The binder covers a surface of β-strands and connecting loops on a Pseudomonas sugar-binding protein, where aromatic and aliphatic side chains lie among charged ones. All structures and outcomes here are computed, not measured.

Target, possibly one domain of the protein: MQGRLSESINARGEQTHFRYDARGYLIESERPDGRIDRYEVDAAGQLMRYIDPAQKKLQFRYNRSGRVVERLDASG

Starting antibody Fv: VH: EVQLVESGGGLVQPGGSLRLSCAASGFNFLLIFMHWVRQAPGKGLEWVAYILAVGSITSYADSVKGRFTISADTSKNTAYLQMNSLRAEDTAVYYCARDDQDEGFGLAYWGQGTLVTVSS VL: DIQMTQSPSSLSASVGDRVTITCRASQSIGNYLAWYQQKPGKAPKLLIYSASSLHSGVPSRFSGSRSGTDFTLTISSLQPEDFATYYCQQTSSIGSGETFGQGTKVEIK

Structure prediction before any mutation:
């Protein structure tokens, strides 16, 4: 899987780690402090929901051509 | 602390291309919506595009779709706007901005703007 | 596509006046509306987010409200530094059409 990023390092040398599903889509990242971001994707790999470490949600809706038509924050 | 600095503006002929950059500092770029908003001389604000680097989520105004491409390089904490097939009506100050995800996607942080002039 | 219709396009008022600017969305956007202030030669400044929430550092004389698809920015007692142009923006589905109103220029009489 060319170009799959398993970690990144910021200017302070702190690491973020990335985890992917079997299809190669990002599903999780671990921040330098160990806290977890989660990503839920549809069958086409389009991001449907992002969940931050405090369980706040960011959600997306797409039309049939794959264009984002709505985004919602945790407060709706 | 949070800073956004645009660059790459200038004079270009109709049909030409130009790439704008927005260098970001003071925050983690990966999980933040970055926007381009433009303002033609004497006119109002026009939203152009946004990107969320994680998941490569992009959106474009109809006026620029097919001609402009927004992208991000998370290793450089920089967003880009590639502008192709430029027209006179694309003449504007181009701002980059980030929304505040805790503030209803309001654009809480703005750069200083970079001027793009499209004329022969 | 969502159209944001802002009114008036300009107004003149005296220091101390109550000023009201309105913005109408062509379809429901919930509370996903922001208000901005812009002074000549400067980038816009966020005033109100989520229709009625005051952004940090913004004076309390600014307030926002919503009735259905009608949104209002109110300045309760206009100050000399409030001379600016004000914009509304829908923030829910930015990529489907116009996101900003056309602006309201507020001049101190």
């Amino acid at each position: 899987m060319q170009g799959r990023l398993s970690e990144s390092i910021n200017a302070r040398g702190e690491q973020t780690h990335f985890r992917y599903d079997a299809r190669g889509y990002l599903i999780e990242s671990e921040r330098p402090d160990g806290r977890i971001d989660r990503y839920e994707v549809d069958a086409a790999g389009q991001l449907m929901r992002y969940i931050d470490p405090a369980q706040k949600k960011l959600q997306f809706r797409y039309n049939r051509s794959g264009r984002v038509v709505e985004r919602l924050d945790a407060s709706g | 602390e949070v800073q956004l600095v645009e660059s790459g503006g200038g004079l270009v002929q109709p049909g030409g291309s130009l790439r704008l950059s927005c260098a970001a500092s003071g925050f983690n770029f990966l999980l933040i919506f970055m926007h381009w908003v433009r303002q033609a001389p004497g006119k109002g604000l026009e939203w152009v595009a946004y990107i969320l680097a994680v998941g490569s989520i992009t959106s474009y105004a109809d006026s620029v779709k097919g001609r402009f491409t927004i992208s991000a390089d998370t290793s450089k904490n920089t967003a880009y706007l590639q502008m192709n097939s430029l027209r006179a009506e694309d003449t504007a100050v181009y701002y980059c901005a980030r929304d505040d995800q805790d503030e209803g996607f309001g654009l809480a942080y703005w750069g200083q703007g970079t001027l793009v002039t499209v004329s022969s | 596509d969502i159209q944001m219709t802002q009114s008036p396009s300009s107004l003149s008022a005296s220091v101390g006046d109550r000023v009201t600017i309105t913005c109408r969305a062509s379809q429901s956007i919930g509370n996903y509306l922001a208000w901005y202030q812009q002074k000549p030669g400067k980038a816009p400044k966020l005033l109100i987010y989520s229709a009625s929430s005051l952004h940090s550092g913004v004076p309390s004389r600014f307030s926002g409200s919503r009735s259905g698809t009608d949104f209002t920015l109110t300045i309760s007692s206009l100050q000399p530094e409030d001379f600016a142009t004000y914009y509304c923006q829908q923030t829910s589905s930015i990529g489907s059409g116009e996101t900003f109103g056309q602006g309201t220029k507020v001049e101190i009489k």

Binder residues are marked HC (heavy chain) or LC (light chain); unmarked residues are the target's. Numbering runs sequentially along each chain.

## Step 1: HC 55, LC 92

HC Gly55 has no steady contact, while LC Ser92 shares a backbone hydrogen bond with Arg71. What do HC Gly55→Tyr and LC Ser92→Gly do?

Result: The modelled interaction is about unchanged, and the starting design remains the current lead. HC Tyr55 hydrogen-bonds to Leu26's backbone and lies against Leu26, Tyr39, Val41 and Leu47. The Arg71 bond survives, but the binder shifts and HC Phe33 loses Leu58, perhaps cancelling the gain.

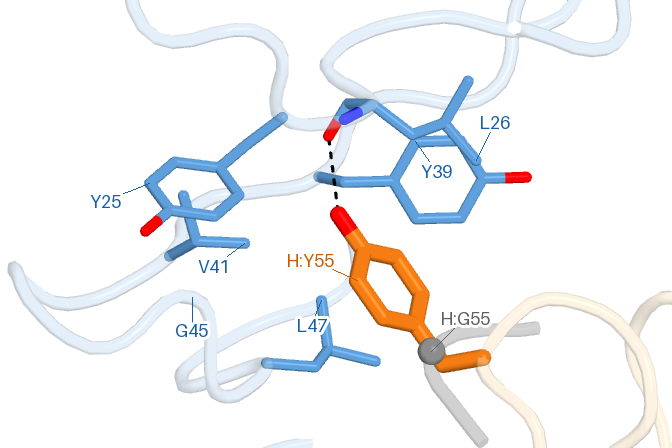
HC Gly55→Tyr, old residue gray and new orange, with target Leu26, Tyr39, Val41 and Leu47 in blue. These views use one predicted model apiece and draw its polar contacts as dashes; the description keeps to bonds found in a majority of the models.

## Step 2: HC 31, LC 94

HC Leu31 rests on Tyr50, and LC Ile94 grazes Arg71. How do HC Leu31→Phe and LC Ile94→Tyr fare?

Result: The predicted effect is positive, and both changes are kept. HC Phe31 reaches Arg31 and Asp37 as well as Tyr50, while LC Tyr94 touches and hydrogen-bonds to Glu70. Either ring may help by covering more surface.

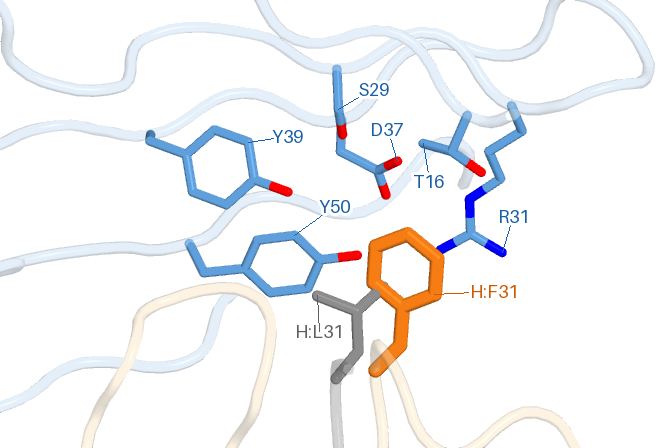
HC Leu31→Phe beside Arg31, Asp37 and Tyr50.

## Step 3: HC 28

HC Asn28 only brushes Asn10. What follows from HC Asn28→Arg?

Result: The modelled interaction gets much weaker, so the change is dropped. The binder has no reliable placement, leaving no contacts to explain why.

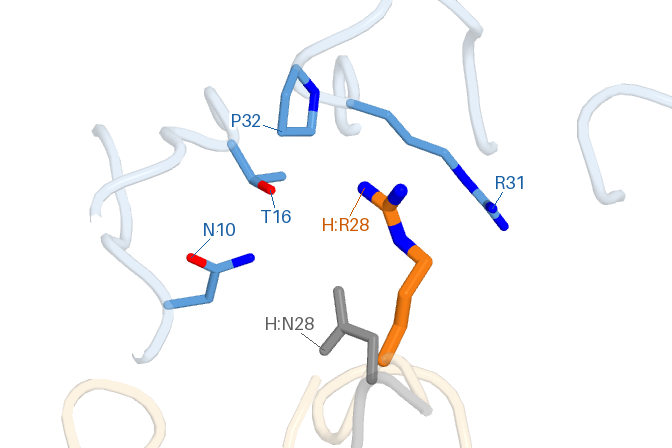
HC Asn28→Arg near Asn10, Thr16 and Arg31.

## Step 4: HC 57

HC Ile57 sits against Leu47 and Phe60. What does HC Ile57→Thr do?

Result: The predicted effect is negative, and isoleucine stays. Threonine merely skims Leu47 and Tyr62, suggesting that this version of the CDR-H2 loop relies on the lost hydrophobic contact.

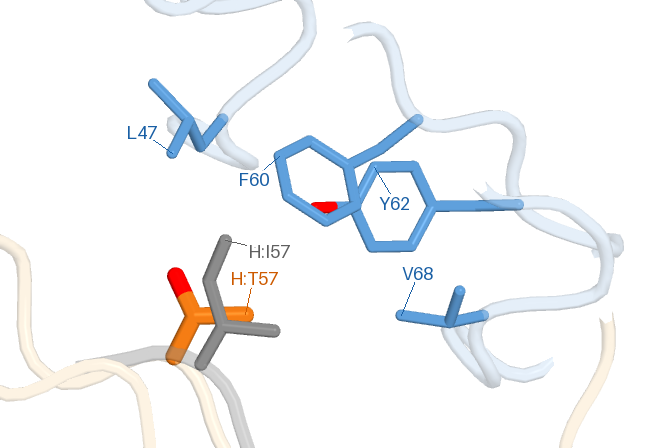
HC Ile57→Thr with Leu47, Phe60 and Tyr62.

## Step 5: HC 99 and 104, LC 98

HC Asp99 and LC Glu98 form salt bridges with Arg71; HC Gly104 grazes Asp73. What happens with HC Asp99→Leu, HC Gly104→Ile and LC Glu98→Asp?

Result: The modelled interaction gets weaker, and none is kept. The binder sits differently, with HC Ile104 against Gly3 and Arg4. Both salt bridges vanish, a plausible cost: leucine has no charge, and aspartate has less reach than glutamate.

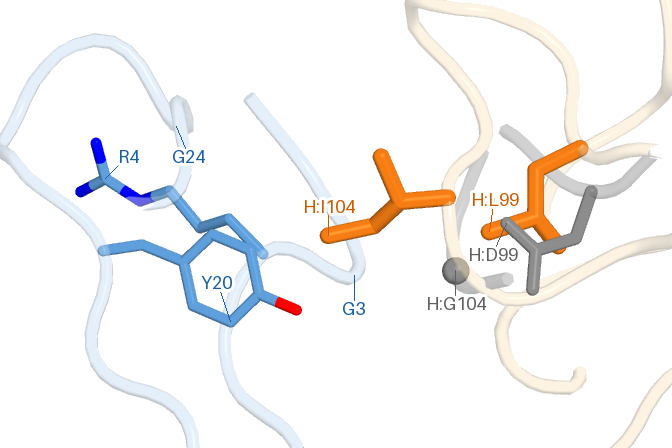
HC Gly104→Ile and HC Asp99→Leu with Gly3 and Arg4, the old binder overlaid on the new pose.

## Step 6: HC 52 and 55, LC 93

HC Leu52 brushes Phe60, HC Gly55 lacks a steady partner, and LC Ser93 contacts Glu70. What comes of HC Leu52→Phe, HC Gly55→Tyr and LC Ser93→Gly?

Result: All three enter the current lead, with a positive predicted effect. HC Phe52 meets Leu47, Tyr50 and Phe60, and HC Tyr55 repeats its step 1 contacts. LC Gly95 gains a backbone hydrogen bond with Val69, though HC Asp62 loses its salt bridge to Arg67. Fuller hydrophobic packing may contribute, but no change is isolated.

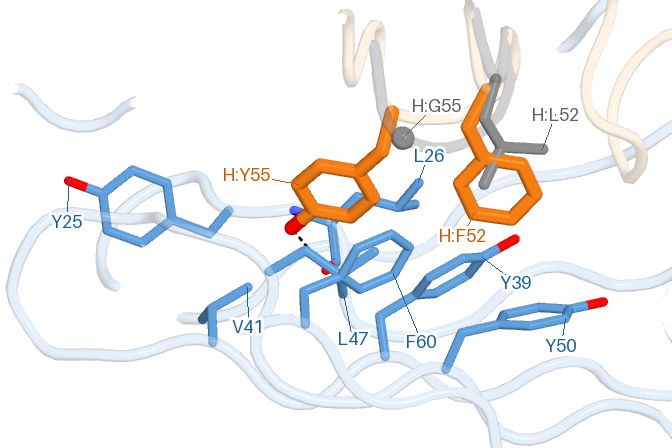
HC Gly55→Tyr and HC Leu52→Phe among Leu26, Tyr39, Leu47, Tyr50 and Phe60.

## Step 7: HC 55, LC 94

HC Tyr55 covers the patch around Leu26, and LC Tyr94 leans on Glu70. How do HC Tyr55→Arg and LC Tyr94→Ile compare?

Result: The predicted effect is roughly neutral, so both tyrosines stay. HC Arg55 contacts Leu26, Tyr39 and Leu47 and hydrogen-bonds to Gly45's backbone; its long chain may substitute for the ring. LC Ile94 still touches Glu70, while the Val69 backbone bond is lost.

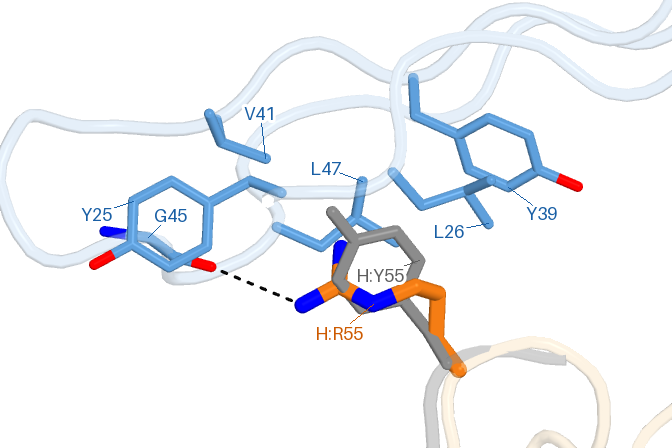
HC Tyr55→Arg with Leu26, Tyr39, Gly45 and Leu47.

## Step 8: HC 55, 102 and 105

HC Tyr55 occupies the Leu26 patch, HC Asp102 pairs with Lys56, and HC Phe105 contacts Leu58, Arg71, Leu72 and Asp73. What about HC Tyr55→Asn, HC Asp102→Asn and HC Phe105→Leu?

Result: A strongly negative predicted effect rules out the set. No dependable pose emerges; removing two rings and a charge together may strip away too much.

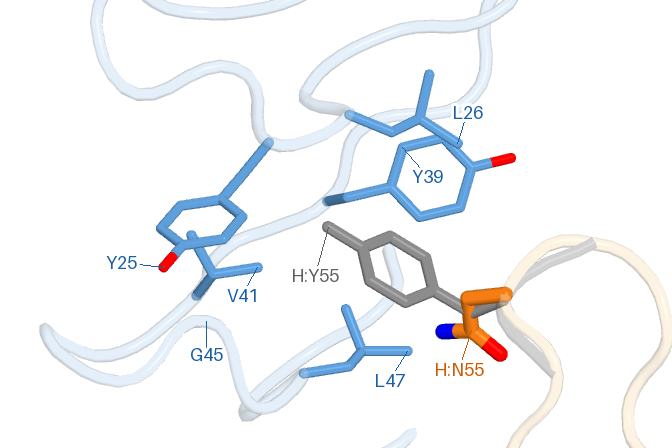
HC Tyr55→Asn near Leu26, Tyr39 and Leu47, overlaid on the earlier pose.

## Step 9: HC 57

HC Ile57 still contacts Leu47 and Phe60. What does HC Ile57→Thr do in the current lead?

Result: This time the modelled interaction gets stronger, and threonine is kept. It rests on Phe60, while HC Lys65 gains contact with Arg67. Unlike in step 4, HC Phe52 and HC Tyr55 now cover Leu47, which may make isoleucine's bulk unnecessary.

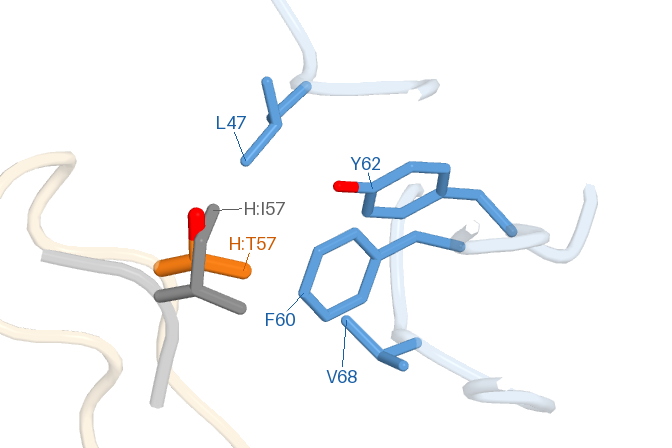
HC Ile57→Thr beside Leu47, Phe60 and Val68.

## Step 10: LC 92 and 93

LC Ser92 bonds to Arg71 backbone to backbone, and LC Gly93 skims Val68, Val69 and Glu70. What do LC Ser92→Asp and LC Gly93→Ala bring?

Result: The pair makes the modelled interaction much weaker and is discarded. The backbone bond disappears, and LC Ala93 only brushes Val69. LC Asp92 lies close to Glu70, so charge repulsion probably contributes.

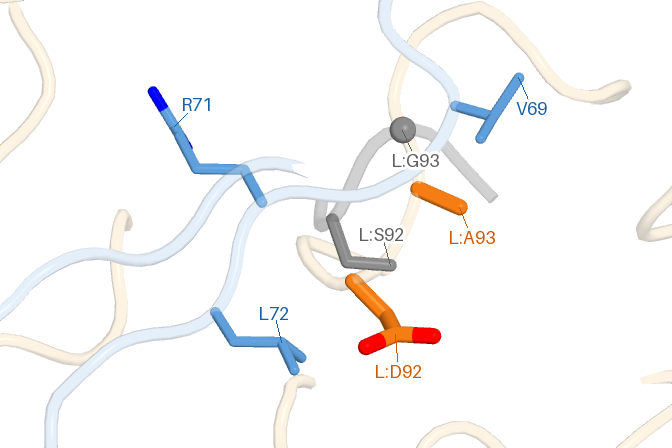
LC Ser92→Asp and LC Gly93→Ala with Val69, Arg71 and Leu72.

## Step 11: LC 92 and 96

LC Ser92 holds its Arg71 backbone bond; LC Ser96 has no lasting contact. How do LC Ser92→Gly and LC Ser96→Gln fare?

Result: The predicted effect is positive, and both carry forward. LC Gln96 hydrogen-bonds to Arg67 and lies against it and Val69. LC Gly93 takes over the Arg71 bond, and LC Asp1 gains a salt bridge to Arg67. Glutamine's reach and glycine's flexibility may both help.

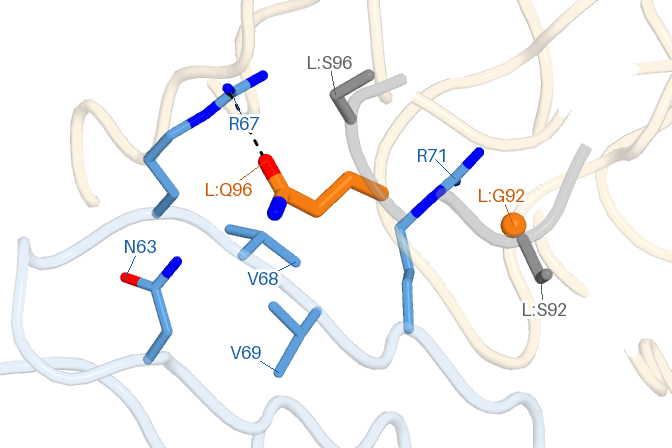
LC Ser96→Gln and LC Ser92→Gly alongside Arg67, Val69 and Arg71.

## Step 12: HC 52 and 55

HC Phe52 contacts Leu47, Tyr50 and Leu58, while HC Tyr55 covers its patch and bonds to Leu26's backbone. What follows from HC Phe52→His and HC Tyr55→Phe?

Result: Neither is kept, as the predicted effect is strongly negative. The pose is uncertain, so the cause could be the more polar histidine, the missing tyrosine hydroxyl, or both.

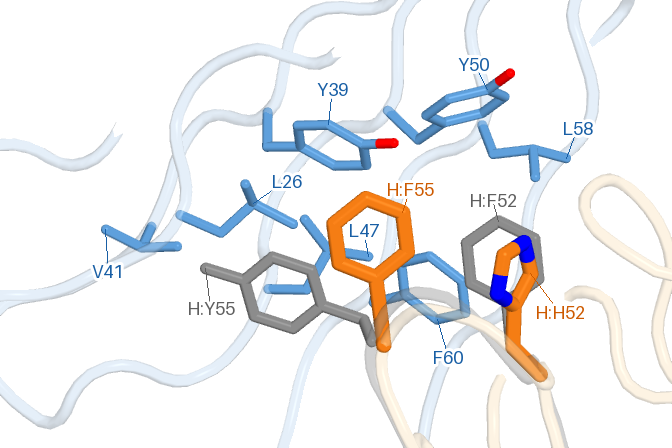
HC Tyr55→Phe and HC Phe52→His near Leu26, Leu47 and Tyr50, overlaid on the earlier pose.

## Step 13: LC 32, 93 and 95

LC Tyr32 touches Leu72 and hydrogen-bonds to Asp73; LC Gly93 and LC Gly95 bond to the backbones of Arg71 and Val69. What happens with LC Tyr32→Lys, LC Gly93→Ile and LC Gly95→Asp?

Result: The modelled interaction gets far weaker, and the current lead stands. LC Lys32 forms a salt bridge with Glu70, and LC Asp95 another with Arg67. These apparently cannot repay the lost hydrogen bonds to Asp73 and the target backbone.

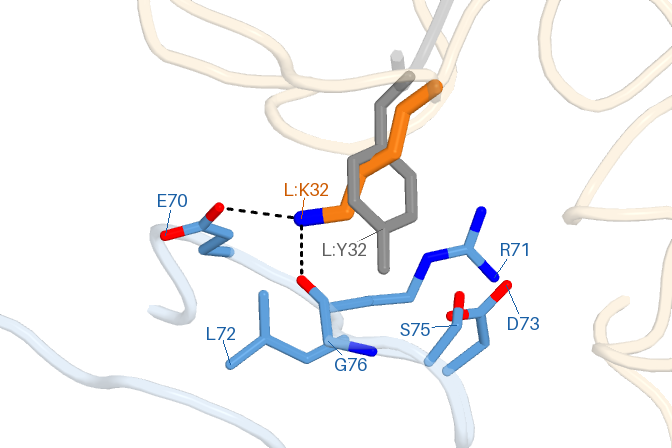
LC Tyr32→Lys with Glu70, Leu72, Asp73 and Gly76.

## Step 14: HC 55

HC Tyr55 lies against Leu26, Tyr39, Val41 and Leu47. What does HC Tyr55→Asp do alone?

Result: The predicted effect is large and negative, so tyrosine remains. The variant cannot be placed reliably, but a short, charged side chain probably suits this hydrophobic patch poorly.

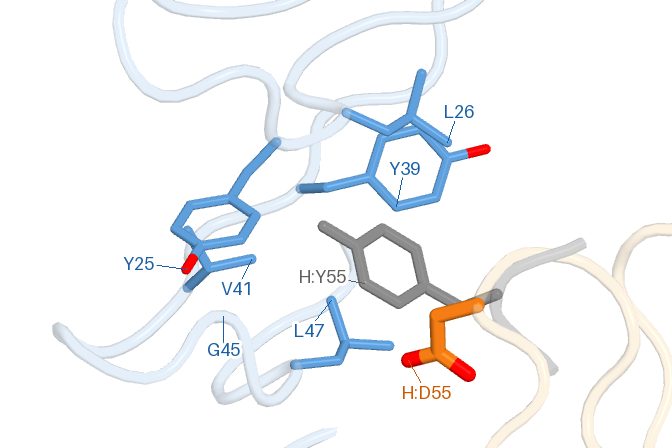
HC Tyr55→Asp near Leu26, Tyr39 and Val41, overlaid on the earlier pose.

## Step 15: HC 30 and 102

HC Leu30 touches Thr16, and HC Asp102 forms a salt bridge with Lys56. What comes of HC Leu30→Ser and HC Asp102→Ser?

Result: With a much weaker modelled interaction, both are dropped. HC Ser30 makes no steady contact, and HC Ser102 scarcely reaches Lys56. Lost packing, lost charge pairing or both may be responsible.

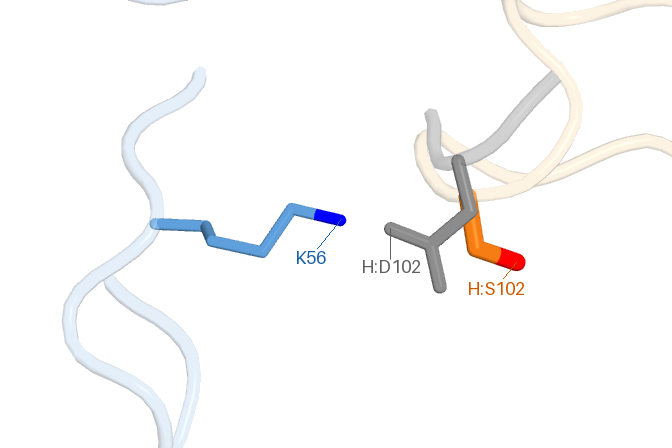
HC Asp102→Ser beside Lys56.

## The design and its target

The best design overall comes from step 11, with a modelled interaction far stronger than at the start. It carries HC Leu31→Phe, Leu52→Phe, Gly55→Tyr and Ile57→Thr, plus LC Ser92→Gly, Ser93→Gly, Ile94→Tyr and Ser96→Gln.

Final sequence: VH: EVQLVESGGGLVQPGGSLRLSCAASGFNFLFIFMHWVRQAPGKGLEWVAYIFAVYSTTSYADSVKGRFTISADTSKNTAYLQMNSLRAEDTAVYYCARDDQDEGFGLAYWGQGTLVTVSS VL: DIQMTQSPSSLSASVGDRVTITCRASQSIGNYLAWYQQKPGKAPKLLIYSASSLHSGVPSRFSGSRSGTDFTLTISSLQPEDFATYYCQQTGGYGQGETFGQGTKVEIK

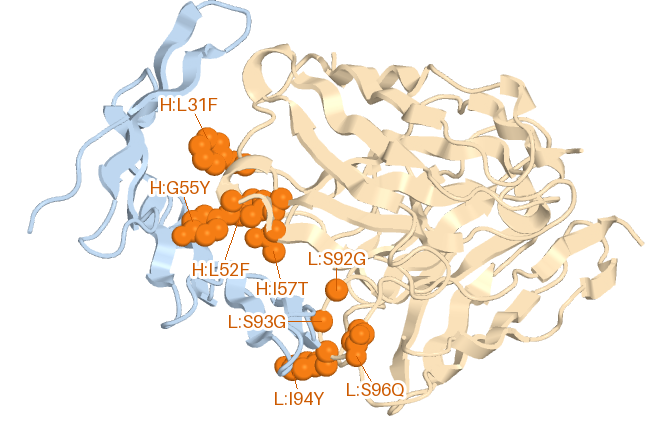
The whole final complex, target pale blue and binder pale orange, with side chains that differ from the start as orange spheres.

The predictions favor aromatic cover on the target's strands: HC Phe31 by Tyr50, HC Phe52 by Leu47, and HC Phe33 and HC Phe105 over Leu58 and Arg71. At HC 55 they favor a large side chain that both packs and donates a hydrogen bond, namely tyrosine or possibly arginine. HC Thr57 is preferred only in the design that already has the neighboring rings.

On the polar side, they favor keeping HC Asp99 and LC Glu98 at Arg71, HC Asp102 at Lys56 and LC Tyr32 at Asp73. A glycine-rich CDR-L3 pairs with the backbones of Val69 and Arg71, placing LC Tyr94 by Glu70 and LC Gln96 by Arg67. Most of these preferences rest on grouped changes or contacts alone.

The predictions most clearly disfavor arginine at HC 28 and aspartate at HC 55. They also suggest avoiding an acid next to Glu70, shrinking established contact residues such as HC Leu30, or trading backbone hydrogen bonds for new salt bridges.